The target is a bacteriophage CI repressor-like protein from Chryseobacterium defluvii.

Target sequence: MKTKTKYEENIERISNDFPIVRRFFTAVYHVIATENLRGFHTFCVINNLNTSNMARLTKEPHRQFPLNLLTLMVEKYNFSAHWLVTGKGPLKNND

Starting nanobody, numbered sequentially along the chain: EVQLVESGGGLVQAGGSLRLSCVASGIDISGHSLAWYRQPPGNERDWVATIGLRTTEYADSVKGRFTVSRDNAKNTLYLQMNSLEPEDTATYYCWDFHEFIWGQGTLVTVSS

Predicted starting complex, target first:
Amino acid sequence: MKTKTKYEENIERISNDFPIVRRFFTAVYHVIATENLRGFHTFCVINNLNTSNMARLTKEPHRQFPLNLLTLMVEKYNFSAHWLVTGKGPLKNND
Amino acid sequence: EVQLVESGGGLVQAGGSLRLSCVASGIDISGHSLAWYRQPPGNERDWVATIGLRTTEYADSVKGRFTVSRDNAKNTLYLQMNSLEPEDTATYYCWDFHEFIWGQGTLVTVSS
Repeated sequence: MKTKTKYEENIERISNDFPIVRRFFTAVYHVIATENLRGFHTFCVINNLNTSNMARLTKEPHRQFPLNLLTLMVEKYNFSAHWLVTGKGPLKNND
Repeated sequence: EVQLVESGGGLVQAGGSLRLSCVASGIDISGHSLAWYRQPPGNERDWVATIGLRTTEYADSVKGRFTVSRDNAKNTLYLQMNSLEPEDTATYYCWDFHEFIWGQGTLVTVSS
């Protein structure tokens, strides 16, 4: 039996009807990996985000999604707004 | 149907080299960002490397030993693994950030 991280499982559980939410969390996990963060909680703390509220977005993607979360990924972590919103184009800006 | 199929895994002695391939079908990976991950036996899947259009990133544990590359004409992602260590033993998976799909994996075993 292969073990996925709970973060990978959470992304897989987000419906394809909410692709922006899926890409946001994909970007979050990418940051966790590339910046060697301990995990999702650490990502939330360093960005002044409530961990429980953030975890809820994976389970209830139909609810309010704060748009400033996209701004965070674009401005702090250099993700492409085009990719986040549409799924097209490079993953990062300068790519 | 969109698929990613990894190959090139096998048994290799420590210090050796392997080259993994990930062939995509049903999609054109030109313009996509892709990644290699690995899952050591009994452990969670760990990030290895990411390749964009002009950029690459590597996990600290593989920098200088592994090189990710792509051949868009062959719709294929590669991972060149040099100076292999027993800690590199894992099933290696490719991932497409645009299609949200994993490959089926290829097993790499590094013996001492």

All structures and binding changes described here are computational predictions, not experimental observations.

## Mutant 1

With Arg54→Tyr, Phe97→Tyr and Phe100→Trp, the binder is predicted to bind much as before. In CDR2, Tyr54 keeps the backbone hydrogen bond to target Asp95 but loses arginine's side-chain bond. In CDR3, Tyr97 still lies against target Thr26, His30 and Leu91 and adds a hydrogen bond to His30. Trp100 stays on target Arg22, leaves Arg23 and hydrogen-bonds to Thr26. These exchanges may cancel, and the starting design remains the running best.

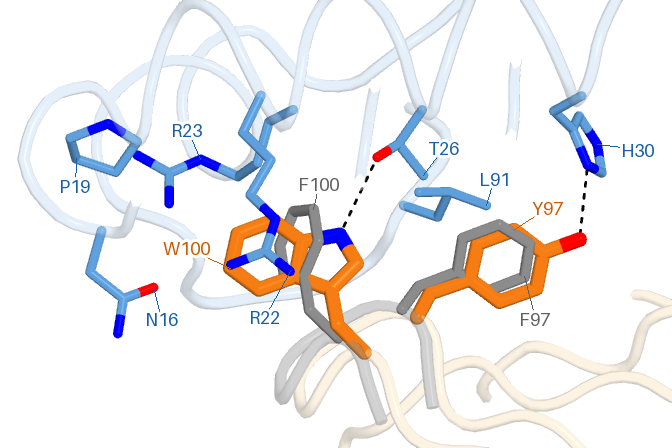
Phe97→Tyr and Phe100→Trp near target Arg22, Thr26, His30 and Leu91, with old side chains gray, new ones orange and target residues blue. Throughout, dashed lines are the polar contacts of just the one model drawn; the text follows the consensus of the predictions, so the two can differ.

## Mutant 2

For Leu53→Phe, Arg54→Ser and Thr55→Ser, the prediction is little change in affinity. Phe53 extends leucine's packing on target Pro90 and Asp95 to Gly89. Both serines hydrogen-bond to Asp95 through backbone and side chain, but no longer pack against it. CDR2 thus keeps its polar hold, and the running best is unchanged.

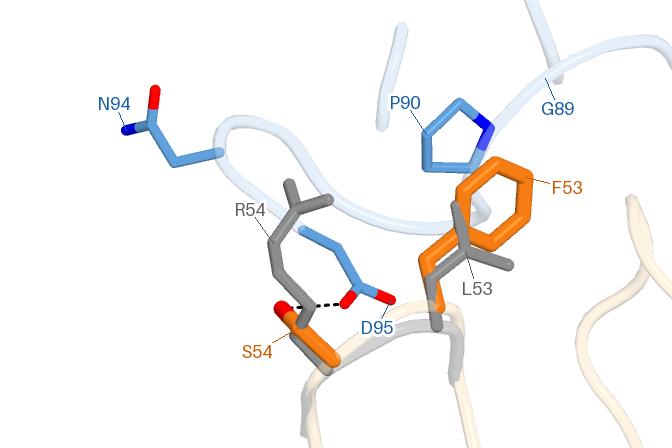
Leu53→Phe and Arg54→Ser beside target Gly89, Pro90 and Asp95.

## Mutant 3

With Ser33→Asp and Leu53→Val in place, predicted binding is far weaker than for the running best. No reliable complex emerges. Ser33, in CDR1, normally rests against target Leu91, where a charge may be poorly accommodated, and the shorter valine may not reach Pro90. Both substitutions are dropped.

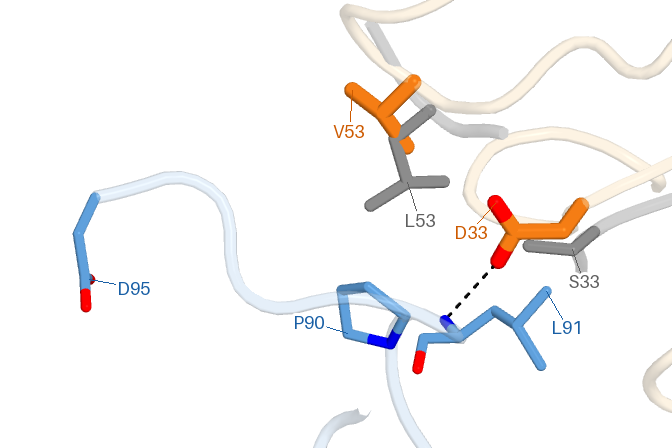
Ser33→Asp and Leu53→Val with target Pro90, Leu91 and Asp95.

## Mutant 4

With Leu53→Ile, Phe97→Lys and Phe100→Tyr, the binder is expected to bind far less tightly. Its placement is too uncertain to assign contacts. Exchanging the ring that covers target Thr26, His30 and Leu91 for a charged lysine is a plausible cause, although the other two substitutions may contribute. None is kept.

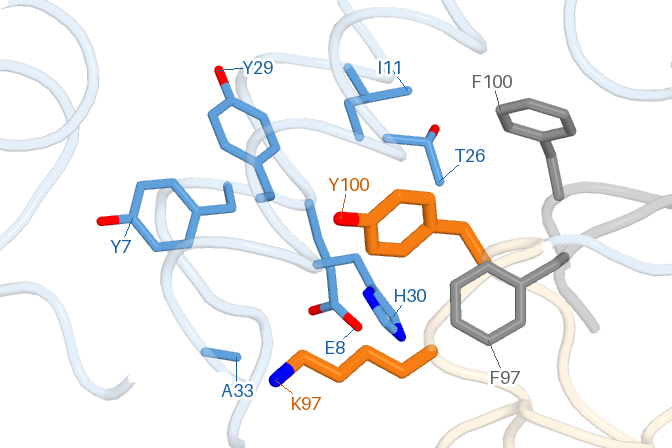
Phe100→Tyr and Phe97→Lys near target Ile11, Thr26, Tyr29 and His30.

## Mutant 5

Gly52→Lys and His98→Val bring a large predicted loss of affinity, with no dependable binding arrangement. Valine cannot reproduce the side-chain hydrogen bond from His98 to the backbone of target Gly89, and lysine may crowd the spot where Gly52 just grazes target Asp95. The running best stands.

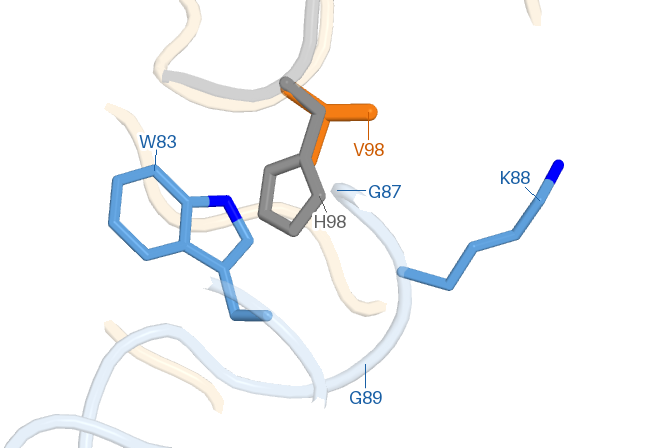
His98→Val, laid onto the earlier design's pose, with target Trp83, Gly87 and Gly89.

## Mutant 6

With Gly52→Asp, Leu53→Phe and Thr55→Asn in place, modelled binding is weaker than for the running best. Asp52 gains hydrogen bonds to the backbone of target Leu91 and Lys92. However, binder residues 53 to 55 all lose their backbone bonds to target Asp95, possibly because the two carboxylates repel. Framework contacts also shift, and the mutant is set aside.

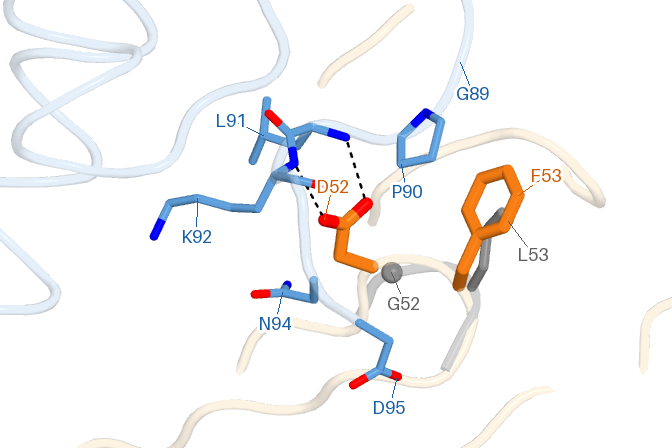
Gly52→Asp and Leu53→Phe beside target Pro90, Leu91, Lys92 and Asp95.

## Mutant 7

With Arg54→Lys and Thr55→Arg, the binder is predicted to bind more tightly. Both residues keep their packing and backbone bonds to target Asp95, but the side-chain hydrogen bonds disappear, and Arg55 sits near the like charge of target Lys92. These contacts do not explain the gain. The mutant becomes the running best.

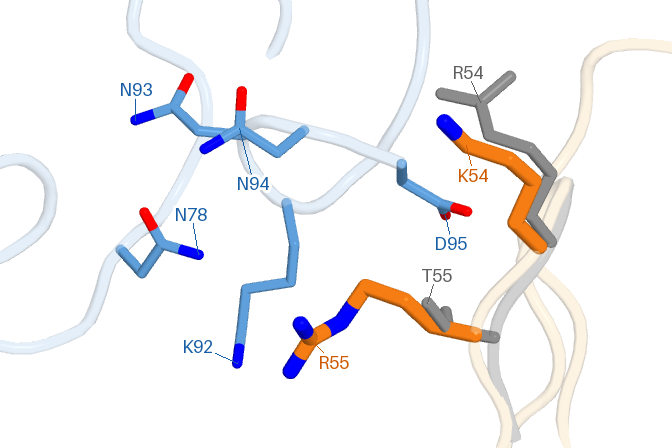
Thr55→Arg and Arg54→Lys near target Lys92, Asn94 and Asp95.

## Mutant 8

For Gly31→Ala and Lys54→Pro, the prediction is lower affinity. Ala31 loses glycine's marginal contact with target Gly89. Proline has no backbone NH to donate to target Asp95 and rests on Asn94 instead. Binder Leu53 also leaves Pro90 and Asp95 for target His30, Leu91 and Lys92, suggesting a less favorable seating of CDR2. Neither substitution is retained.

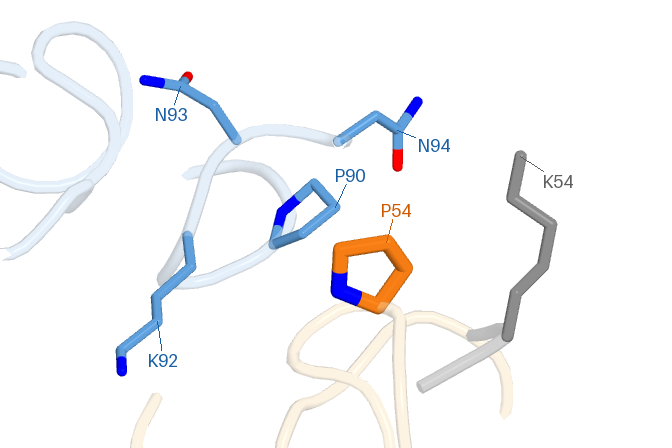
Lys54→Pro, with the old binder laid onto the new pose, near target Pro90, Lys92 and Asn94.

## Mutant 9

With Leu53→Gly, Lys54→Ser and Phe100→Met in place, computed binding is weaker than for the running best. Gly53 gives up the packing on target Pro90, Ser54 makes no stable contact, and binder Arg55 loses its backbone bond to target Asp95. Met100 reaches only Arg22 of the three target residues that phenylalanine covers. Thinner packing at both sites probably contributes, and the mutant is discarded.

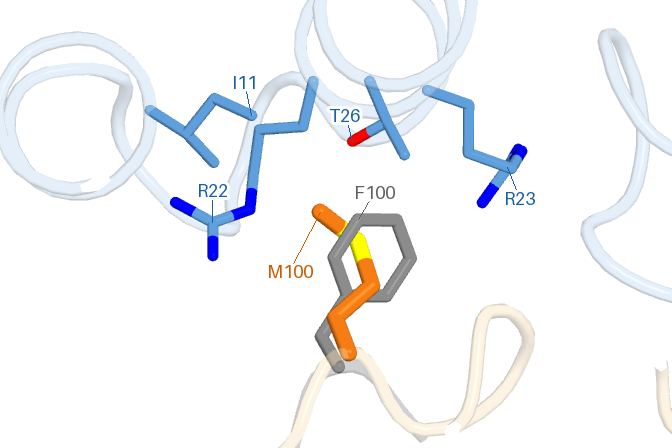
Phe100→Met with target Ile11, Arg22, Arg23 and Thr26.

## Mutant 10

With Leu53→Gln, Phe97→Pro and His98→Asn, the binder is expected to bind much less tightly. Gln53 keeps only its backbone bond to target Asp95, and Pro97 touches Leu91 but not Thr26 or His30. Asn98 trades histidine's packing on target Trp83 for an extra hydrogen bond to the Gly87 backbone. The lost packing, along with lost bonds to target His30 and Asn36, likely outweighs the new contacts. The running best is unchanged.

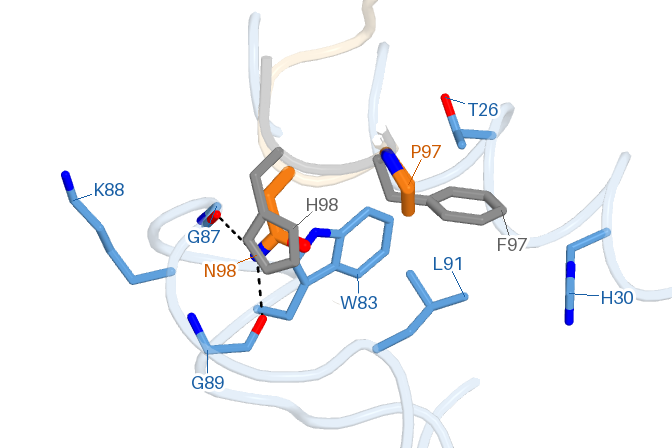
His98→Asn and Phe97→Pro near target Thr26, His30, Trp83, Gly87 and Leu91.

## Mutant 11

Ser33→Trp and Gly52→His cause a large drop in predicted affinity, and the binder cannot be placed with confidence. In the running best, Ser33 both touches target Leu91 and hydrogen-bonds to its backbone. Two rings replacing very small residues may leave too little room for this target loop. Both are rejected.

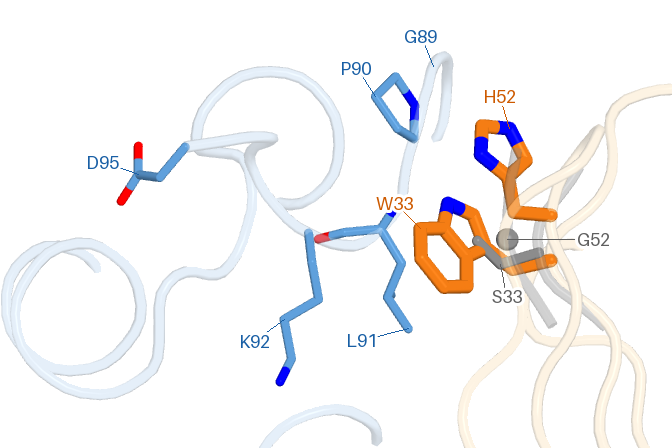
Ser33→Trp and Gly52→His beside target Pro90, Leu91, Lys92 and Asp95.

## Mutant 12

With Gly52→Asp and Phe97→Glu in place, predicted binding is far weaker than for the running best. No trustworthy complex is obtained. Glutamate puts a charge where the ring packs against target Thr26, His30 and Leu91, while Asp52 again brings an acid toward target Asp95. Either could be responsible, and neither is kept.

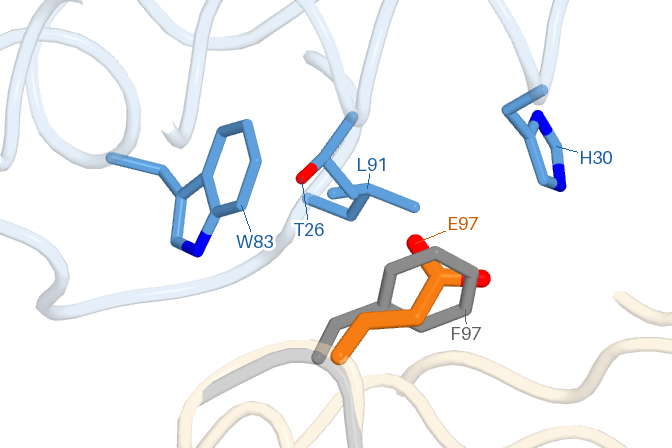
Phe97→Glu, laid onto the earlier design's pose, with target Thr26, His30, Trp83 and Leu91.

## Mutant 13

With Lys54→Ser, Arg55→Thr and His98→Asn, the binder is predicted to bind more tightly. Ser54 and the restored Thr55 each add a side-chain hydrogen bond to target Asp95, and the like-charge pairing with Lys92 disappears. Asn98 bonds to the backbone of target Gly87 and Gly89, while binder Phe97 takes over the packing on Trp83 and adds a backbone bond to it. Asn98 also appears in mutant 10, so any benefit may depend on an intact Phe97. All three substitutions carry forward.

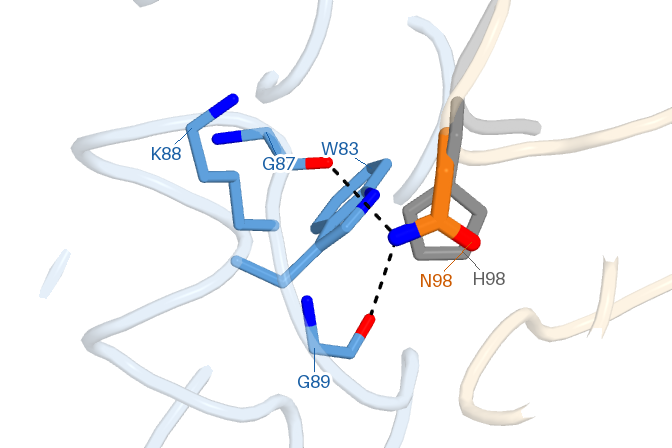
His98→Asn beside target Trp83, Gly87, Lys88 and Gly89.

## Mutant 14

For Gly52→Asn and Glu57→Tyr, the prediction is higher affinity. Where glycine makes almost no contact, Asn52 hydrogen-bonds to the backbone of target Leu91 and Lys92 and also to Asp95. Unlike aspartate, its neutral amide can donate a hydrogen bond to that carboxylate. Tyr57 gives up a salt bridge with Lys92 and only brushes the target. The contacts point to Asn52, although it is not tested alone. This mutant becomes the running best.

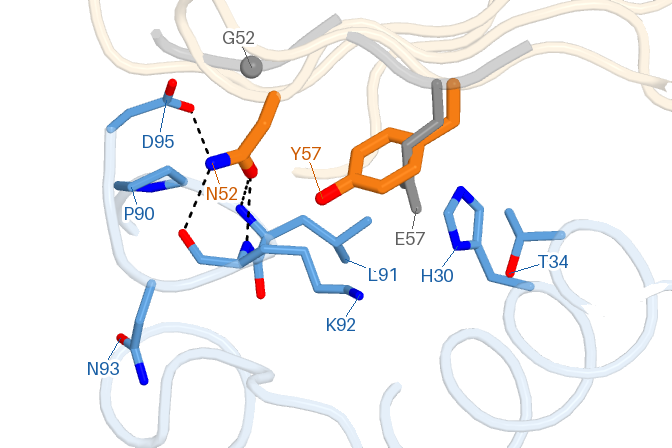
Gly52→Asn and Glu57→Tyr near target Thr34, Leu91, Lys92 and Asp95.

## Mutant 15

With Ser33→Pro, Asn52→Tyr and Thr55→Ile in place, modelled binding is far weaker than for the running best. No convincing arrangement is found. The substitutions remove three small polar side chains from the hydrogen-bond network around target Leu91, Lys92 and Asp95, and tyrosine may also be too bulky. All are dropped.

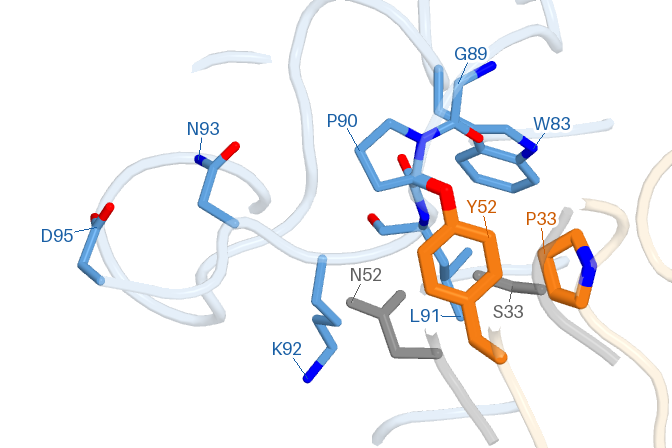
Asn52→Tyr and Ser33→Pro with target Pro90, Leu91, Lys92 and Asp95.

## Mutant 16

With Ser33→Gly and Tyr57→Leu, the binder is expected to bind less tightly. Gly33 loses the hydrogen bond and most of the contact with target Leu91, while Leu57, like tyrosine, stays peripheral. Binder Leu53 and Ser54 lose their hydrogen bonds to target Asp95, suggesting that Ser33 helps position the neighboring loop. The running best stands.

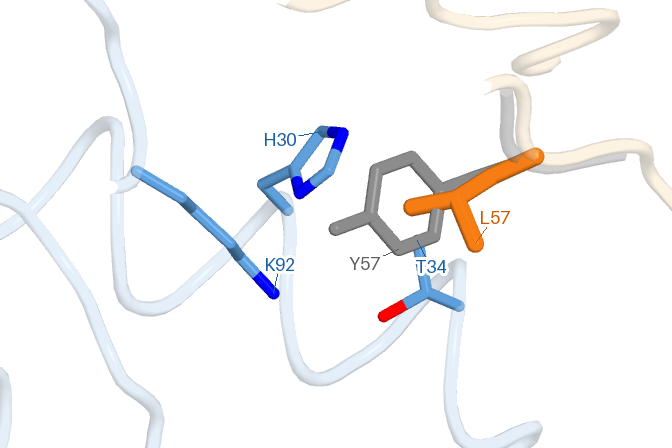
Tyr57→Leu near target His30, Thr34 and Lys92.

## What the predictions favor

The best design overall is mutant 14, which differs from the start by Gly52→Asn, Arg54→Ser, Glu57→Tyr and His98→Asn. Its predicted binding is far stronger, and its interface is modelled with confidence.

Final sequence: EVQLVESGGGLVQAGGSLRLSCVASGIDISGHSLAWYRQPPGNERDWVATINLSTTYYADSVKGRFTVSRDNAKNTLYLQMNSLEPEDTATYYCWDFNEFIWGQGTLVTVSS

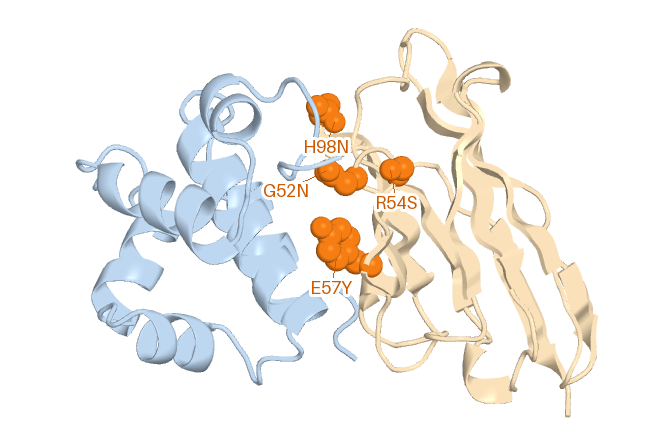
The final complex, with the target pale blue, the binder pale orange and the side chains that differ from the start as orange spheres.

On the target's helical face, the predictions favor aromatic packing: binder Phe97 against Thr26, His30 and Trp83, reaching to loop residue Leu91, and binder Phe100 against Ile11, Arg22 and Thr26. Tyr97 and Trp100 appear tolerated together. Binder framework residues Gln39, Glu44, Arg45, Trp47 and Asp60 add contacts, but are never varied.

Along the target's C-terminal loop, the predictions favor compact, neutral hydrogen-bonding side chains on the binder: Ser33 and Asn52 for the Leu91–Lys92 backbone, Asn98 for Gly87 and Gly89, and Ser54 and Thr55 for Asp95, although Lys54 with Arg55 also fares well. Binder Leu53 supplies hydrophobic packing on target Pro90. The backbone bonds from binder residues 53 to 55 to Asp95 look especially important, since every modelled complex that loses any of them has weaker predicted binding.

The substitutions to avoid in the binder are a charge or proline at 97, departures from serine at 33, charged or bulky residues at 52, glycine at 53 and proline at 54. Each is tested only alongside other changes, so its individual cost remains an inference.